Client: The target is the AbiEi antitoxin C-terminal domain-containing protein from Bifidobacterium.

Target sequence: MHYLPGPLSLTNMSNSGVLHAFDATSAYLGKPADTVHGRGVICRQSSPAKVIACASLAAWVWVGGEFPSTIDVVSDAHFRSPIFGRRVRPFSRKIDRRYITTVGGMPVTTPIRTACDIVLIQADTRKSTDHATAQRTIRLLMDQYGFGMSECLDMLNADSKHCPKIRDARTLLTRITDTTATIQDEPWHG

Starting minibinder: SELKKKIEDEYKKLAKILKEYQKKNPLSKERLEYYESQALDYVQRKTQGRANDEDYEKFKKLLQ

Folding the sequences together gives this model.
């Protein structure tokens, strides 16, 4: 075994952001994070077998930016250890293979499914207060990968039997994609 | 090393195909990187003797 898994094991790849030459040390992980492929490889290296990156982790693979505070994966397993020093949030769901691709050896939900899962999580968790981050992430996925609200709604409708908060998710998706909408609490009296 | 050069040579062939596709089909940075990632994954499998004609056709269908 002469190479580390992922980009480090591919030390002979060219310099399009993933194909940088690597020394024998582990100091080069930051540069692979500049590309979709490199972020996929990073996830693969640190993930147990049989997990699929989803929601915030998948979004990071697709569009980069700030690394997620919680590691979202599809898996039936229990996780004893954090990944990247962060808590793992497993989702025990069946996902149709059409919604899964592989990036740098890492199984990851497609951009549309990733956006839908973010909406479903926002709709299902009363603890989440970061709708602005979700909105920016979903918009970025849409812009970079060429889909919109209609594709997300079609997927949510097709998977509605497995989405217990589908109505709330549709409402939230509509608000998130409306760039002119103002988030309003109840009207003020007094 | 010899492996690095072999990978680079195989990837250059696919990169030319991607550049021709990009001339006809405007792509975001991230979508282009996704296609590059699929090309790299294929080249890695091919240089390890783990790629077949179906894997190559799967890559080509991304560009249609």
């Amino acid at each position: 075994m002469h190479y580390l898994p992922g980009p480090l094991s591919l030390t002979n790849m060219s310099n399009s952001g993933v194909l940088h030459a690597f020394d024998a040390t582990s100091a080069y992980l930051g540069k692979p994070a500049d590309t979709v492929h490199g972020r996929g490889v990073i996830c693969r290296q640190s993930s147990p077998a049989k997990v699929i990156a989803c929601a915030s982790l998948a979004a990071w693979v697709w569009v980069g930016g700030e690394f997620p505070s919680t590691i979202d994966v599809v898996s039936d397993a229990h996780f004893r250890s954090p990944i990247f020093g962060r808590r793992v949030r497993p989702f025990s769901r069946k996902i149709d293979r059409r919604y899964i691709t592989t990036v740098g050896g890492m199984p990851v939900t497609t951009p549309i499914r990733t956006a839908c899962d973010i909406v479903l999580i926002q709709a299902d968790t009363r603890k989440s207060t970061d709708h602005a981050t979700a909105q920016r992430t979903i918009r970025l996925l849409m812009d970079q990968y060429g889909f919109g609200m209609s594709e997300c709604l079609d997927m949510l409708n097709a998977d509605s039997k497995h989405c217990p908060k589908i109505r709330d998710a549709r409402t939230l998706l509509t608000r998130i994609t409306d760039t002119t909408a103002t988030i309003q609490d109840e009207p003020w009296h007094g | 090393s010899e492996l690095k050069k072999k990978i680079e040579d195989e990837y250059k062939k696919l990169a030319k195909i991607l550049k021709e596709y990009q001339k006809k089909n405007p792509l975001s940075k991230e979508r282009l990187e996704y296609y590059e990632s699929q090309a790299l994954d294929y080249v890695q499998r091919k240089t390890q003797g783990r790629a077949n004609d179906e894997d190559y056709e799967k890559f080509k269908k991304l560009l249609q």

Consultant: Every structure and binding outcome here comes from computation, not from experimental measurement.

Client: Binder Ser37, in the second helix, hydrogen-bonds to the target's His37 and rests against it. Which direction does predicted binding move with aspartate in its place?

Consultant: Downward, and the complex has no reliable pose. Aspartate adds bulk and charge, which may suit this spot less than a small, neutral hydroxyl.

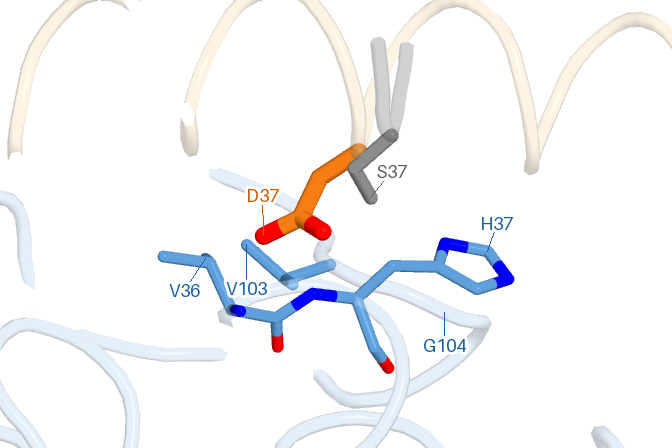
Aspartate in place of Ser37, overlaid on the starting pose near target His37 and Gly104, with the old side chain gray, the new one orange and target residues blue. Dashes in these pictures mark polar contacts in a single prediction; the discussion ignores those that don't recur across predictions.

Client: Binder Glu30 lies against target Val36, Gln144 and Tyr145, while Glu33 touches Thr35 and Val36 and bonds to the latter's backbone. Where does lysine in place of both stand against the baseline?

Consultant: Behind it in the predictions, with no dependable placement. Lysine cannot accept hydrogen bonds as glutamate does, which may matter at position 33, but the two charge reversals are not separated here.

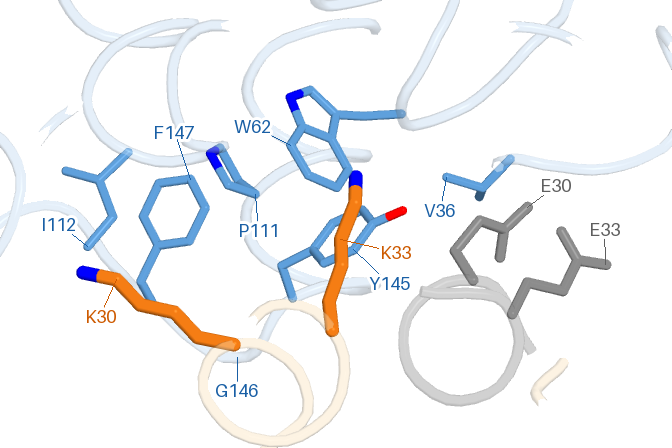
Lysines in place of Glu30 and Glu33, overlaid near target Val36, Trp62 and Tyr145.

Client: Say we put valine in place of Glu30 and leucine in place of binder Asp41, which hydrogen-bonds to the target's Gly104 backbone. Predicted gain, loss or no real change?

Consultant: Loss, and the docking is uncertain. Leucine cannot make that bond, and valine tends to be less comfortable in a helix. Either could contribute.

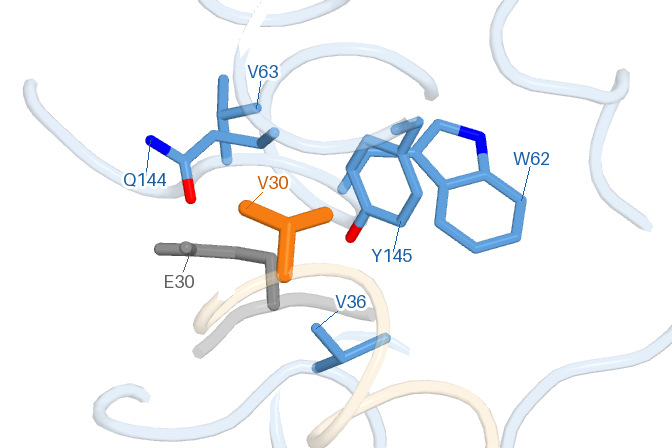
Valine in place of Glu30, overlaid near target Val36, Gln144 and Tyr145.

Client: Lys4, in the binder's first helix, only grazes target Ala21, and Gln44, in the second, has no lasting contact. Which way does modelled binding go with histidine in place of Lys4 and valine in place of Gln44?

Consultant: Downward, with no trustworthy pose. The old contacts don't explain it, though both new residues favor helices less than the originals.

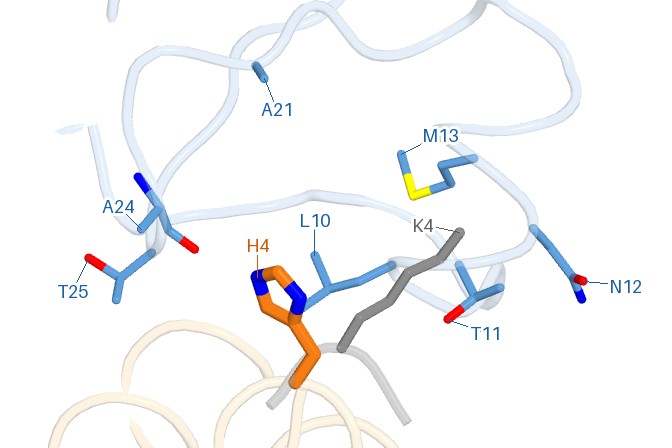
Histidine in place of Lys4, with target Ala21, Ala24 and Thr25.

Client: Lys12, also in the first helix, makes no consistent contact with the target. Where does glutamate in its place stand?

Consultant: Behind the baseline in predicted binding, and without a settled pose. The mutation makes the binder more negative, but no contact accounts for the result.

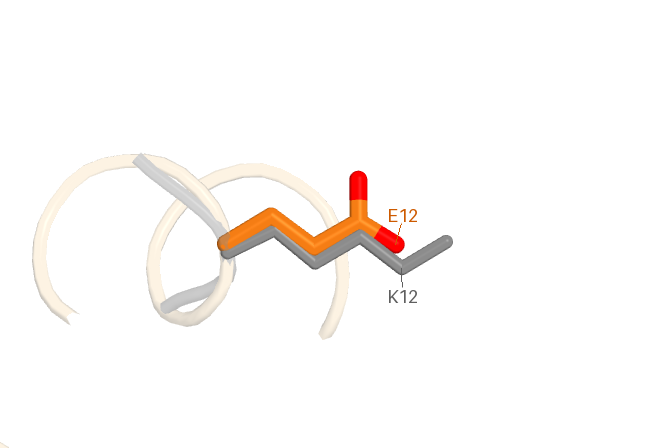
Glutamate in place of Lys12, overlaid on the starting pose, with no target residue close enough to draw.

Client: Binder Arg31 and Gln38 hydrogen-bond to the backbone of target Tyr145 and Thr102, respectively. With isoleucine in place of Arg31 and tyrosine in place of Gln38, is a gain or a loss expected?

Consultant: A loss, and the binder's position becomes unclear. Isoleucine has no polar group to offer, and tyrosine holds its hydroxyl on a rigid ring, so either bond may be forfeited.

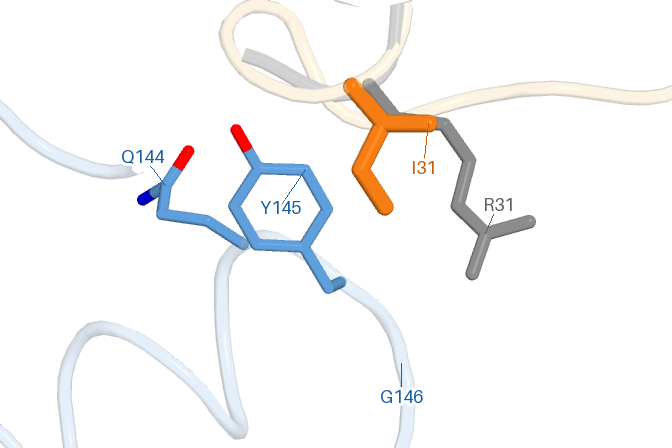
Isoleucine in place of Arg31, overlaid near target Gln144, Tyr145 and Gly146.

Client: Which direction does computed binding move with glutamate in place of Asp41, the partner of the target's Gly104 backbone?

Consultant: Downward, with no reliable arrangement emerging. The charge is unchanged, so the extra length and flexibility may fit this target loop less well.

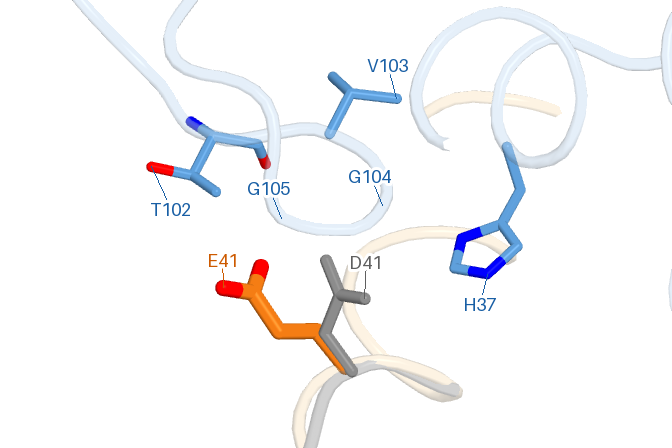
Glutamate in place of Asp41, overlaid near target His37, Val103 and Gly104.

Client: Where does a design with only phenylalanine in place of Arg31, which bonds to the target's Tyr145 backbone, stand?

Consultant: Behind the baseline, by prediction, and its pose is doubtful. Like isoleucine, phenylalanine cannot donate a hydrogen bond, which suggests this site wants a donor more than hydrophobic bulk.

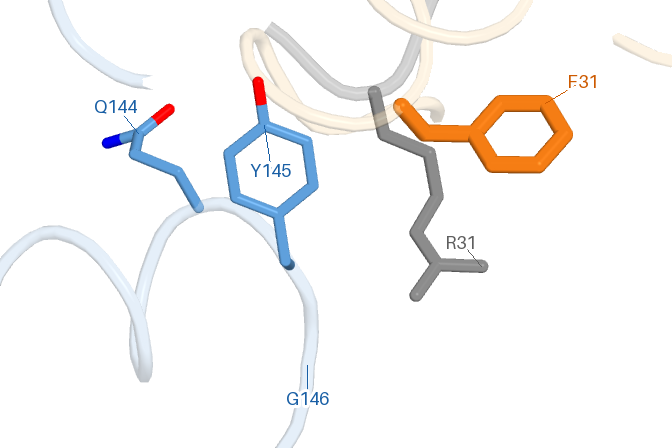
Phenylalanine in place of Arg31, overlaid near target Gln144, Tyr145 and Gly146.

Client: Say we put serine in place of Gln38, which reaches the target's Thr102 backbone. Predicted gain, loss or no real change?

Consultant: Loss, with no convincing placement. Serine is polar but probably too short to reach that strand. Taken with the tyrosine design, this hints that glutamine's length and amide both matter.

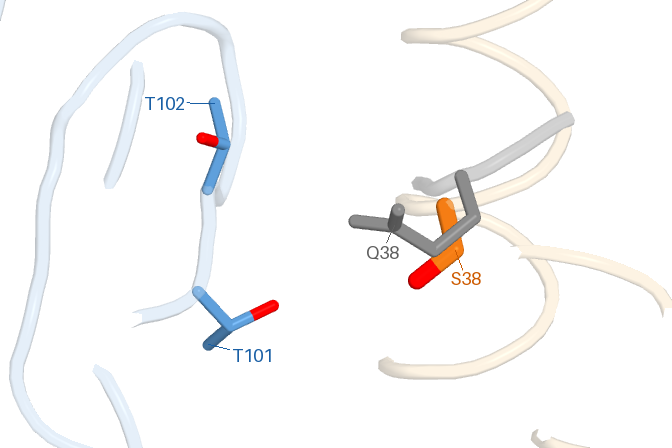
Serine in place of Gln38, with target Thr101 and Thr102.

Client: Glu30 sits against target Val36, Gln144 and Tyr145, and binder Asn52 is in a loop with no regular contact. Which way does modelled binding move with asparagine in place of Glu30 and serine in place of Asn52?

Consultant: Sharply upward, and this design becomes the baseline. The pose shifts. Asn30 nestles against Gln144 and Tyr145, bonds to both through its backbone and adds a side-chain hydrogen bond to Gln144. A short, neutral amide plausibly lets the binder's helix sit snugly against this target helix. Ser52 has no regular contact either, but neither mutation is tested alone, so the credit belongs to the pair.

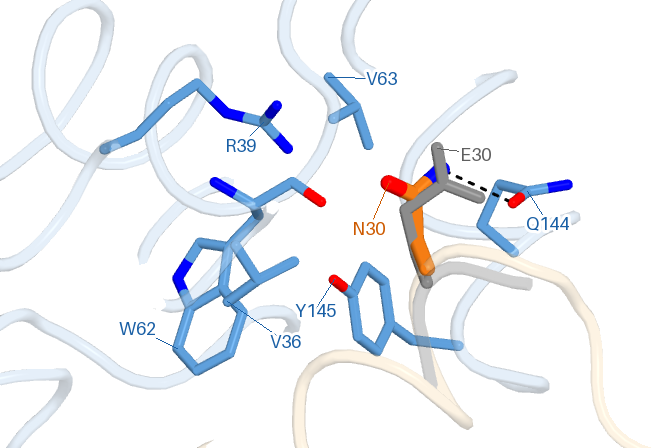
Asparagine in place of Glu30, with target Val36, Gln144 and Tyr145.

Client: On this baseline, Asp41 still bonds to the target's Gly104 backbone. Where does glutamate in its place stand now?

Consultant: About level in the predictions, so Asp41 stays. Glu41 keeps the bond and also touches target His37, with a shift in pose. This background seems to accommodate the longer side chain without profiting from it.

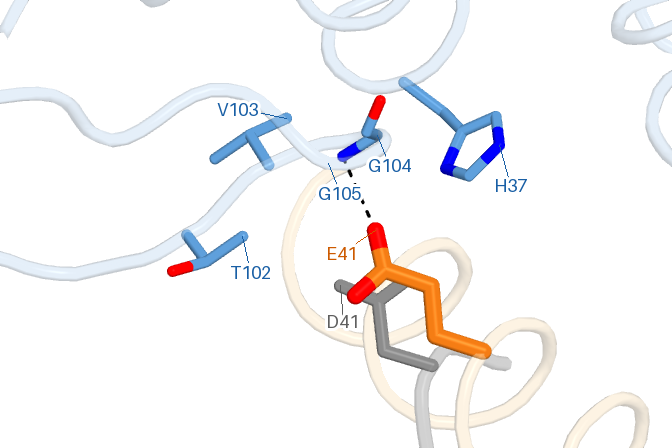
Glutamate in place of Asp41, with target His37 and Gly104.

Client: Glu33 lies against target Thr35 and Val36 and bonds to the Val36 backbone. Is lysine in its place, alone, a predicted gain or loss?

Consultant: A large loss, leaving no credible pose. Glutamate probably accepts a hydrogen bond from the backbone NH, which lysine cannot do. The target's nearby Arg39 may also disfavor a positive charge.

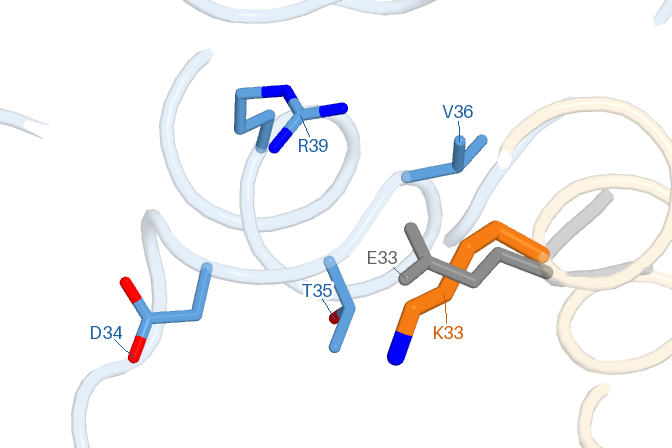
Lysine in place of Glu33, overlaid on the baseline pose near target Thr35, Val36 and Arg39.

Client: Asn30 bonds to target Gln144 and Tyr145, and Glu33 to Val36. Which direction does computed binding take with glutamate in place of Asn30 and lysine in place of Glu33?

Consultant: Steeply downward, with the placement unresolved. Restoring an acid nearby does not rescue Lys33. Since that mutation is so costly alone, this says little about position 30.

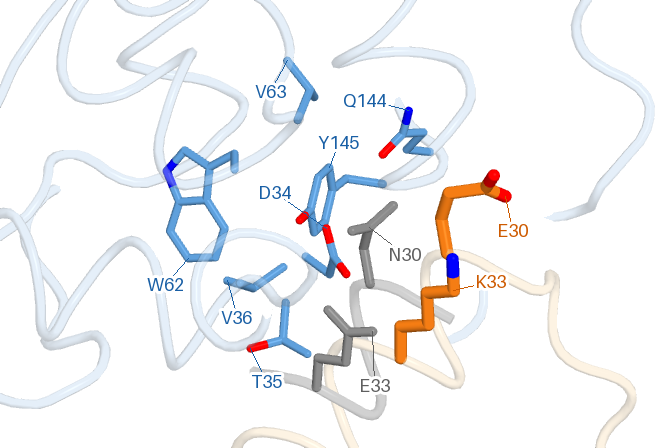
Glutamate in place of Asn30 and lysine in place of Glu33, with target Val36, Gln144 and Tyr145.

Client: Next to Glu33 and its Val36 bond, binder Tyr34 presses against target Trp62, Thr101 and Val103 and hydrogen-bonds to Thr101. Where does arginine in place of Glu33 with isoleucine in place of Tyr34 stand?

Consultant: Far behind the baseline in predicted binding, with no dependable pose. Arginine again makes position 33 positive, while isoleucine lacks tyrosine's broad ring and hydroxyl. Both could hurt, but their shares are unknown.

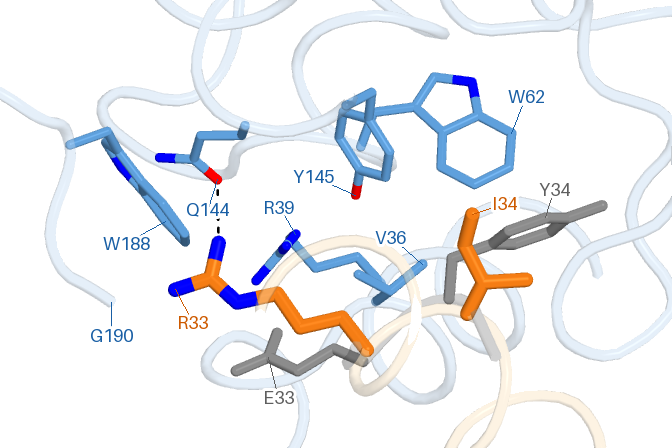
Arginine in place of Glu33 and isoleucine in place of Tyr34, with target Val36, Arg39 and Trp62.

Client: Say we put glutamate in place of Gln48, in the binder's second helix, which has no persistent target contact. Predicted gain, loss or no real change?

Consultant: Gain, and Glu48 joins Asn30 and Ser52 in the baseline. Glu48 makes no persistent contact either, but the pose shifts and binder Ile7 now meets target Tyr28. The effect is presumably indirect, and the contacts don't show how it arises.

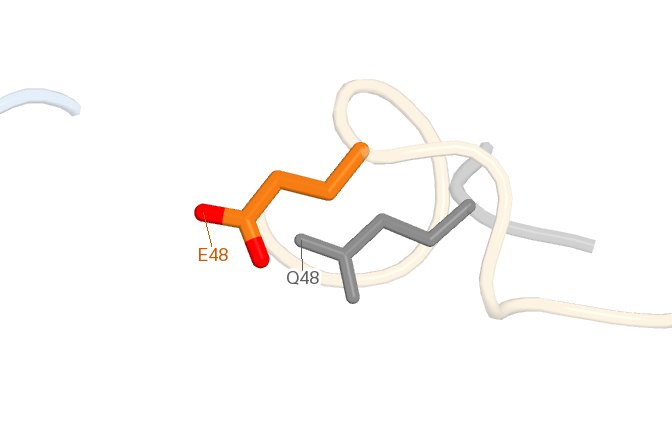
Glutamate in place of Gln48, with no target residue close enough to draw.

Client: Binder Ser37 still touches and bonds to target His37. Which way does modelled binding move with aspartate in its place on this baseline?

Consultant: Downward, so serine stays. Asp37 keeps the His37 contacts, touches target Val103 and bonds to the Gly104 backbone. As the pose shifts, binder Lys29 bonds to target Asp34's backbone, and Asn30 touches Val36 and bonds to Arg39. However, Asn30 loses its backbone bond to Tyr145, binder Ile7 leaves Tyr28, and binder Leu40 leaves His37. Aspartate seems to win local contacts at the expense of the overall fit.

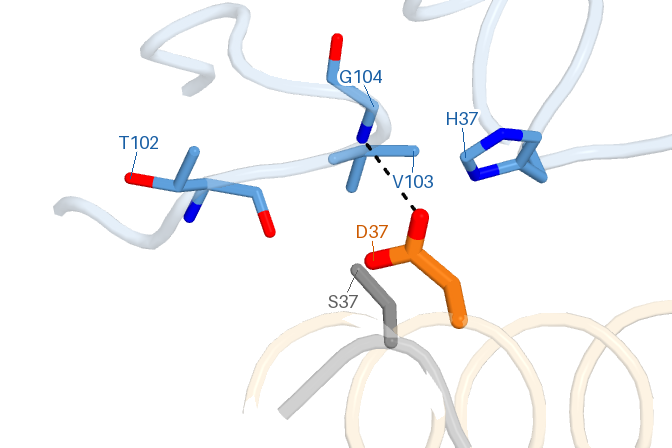
Aspartate in place of Ser37, with target His37, Val103 and Gly104.

Client: With Glu48 present, Asp41 retains its bond to the target's Gly104 backbone. Where does glutamate in place of Asp41 stand here?

Consultant: Behind the baseline in the predictions. Glu41 keeps the bond and rests against target His37 and Gly104, so no lost contact explains the drop. Glutamate at best ties with aspartate across these backgrounds, suggesting that extra reach buys nothing.

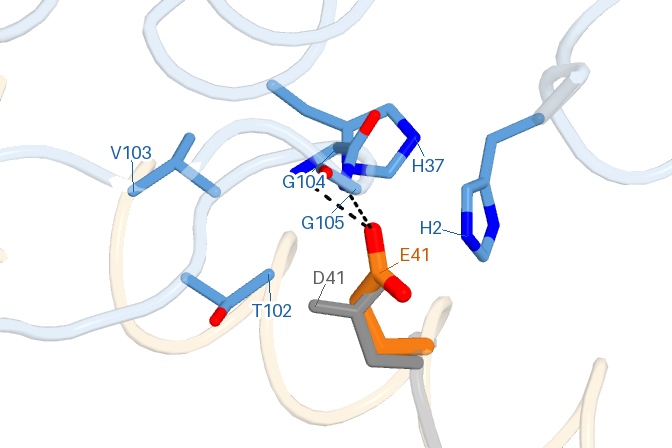
Glutamate in place of Asp41, with target His37, Gly104 and Gly105.

Client: Which design comes out best overall?

Consultant: The one carrying Asn30, Glu48 and Ser52. It is predicted to bind far better than the start, and its interface is modelled with confidence.

Final sequence: SELKKKIEDEYKKLAKILKEYQKKNPLSKNRLEYYESQALDYVQRKTEGRASDEDYEKFKKLLQ

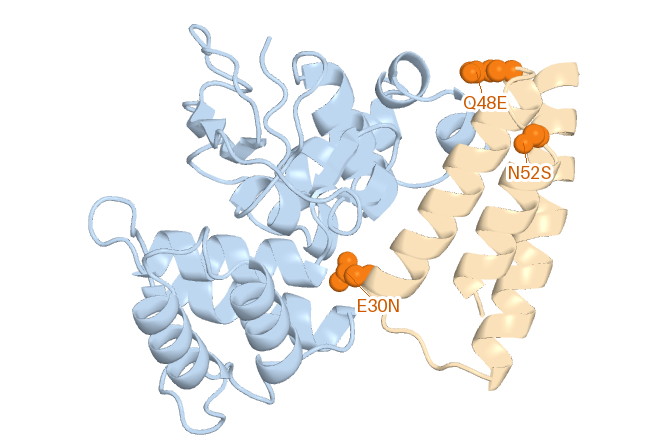
The whole final complex, with the target pale blue, the binder pale orange and the side chains that differ from the start as orange spheres.

Client: What does this target want from a binder?

Consultant: The predictions favor a helix whose polar side chains meet the target's exposed backbone. On the binder, that means an acid at 33 for Val36, a short acid at 41 for Gly104, a long donor at 31 for Tyr145 and glutamine at 38 for Thr102. They also favor small, neutral Ser37 against target His37, and Asn30, introduced together with Ser52, against target Gln144 and Tyr145.

Binder Tyr34 supplies a ring for the target's Trp62 and Val103 and a hydroxyl for Thr101, although it is never changed alone. In the final model, the binder's Leu3, Lys4, Ile7 and Tyr11 cover the target patch around Tyr28 and Leu29, and Glu48 helps without direct contact.

The predictions argue against positive charge at 33, hydrophobic replacements at 31, serine at 38, aspartate at 37 and a longer acid at 41. Extra contacts at one position are not enough, since they can accompany a weaker predicted fit overall.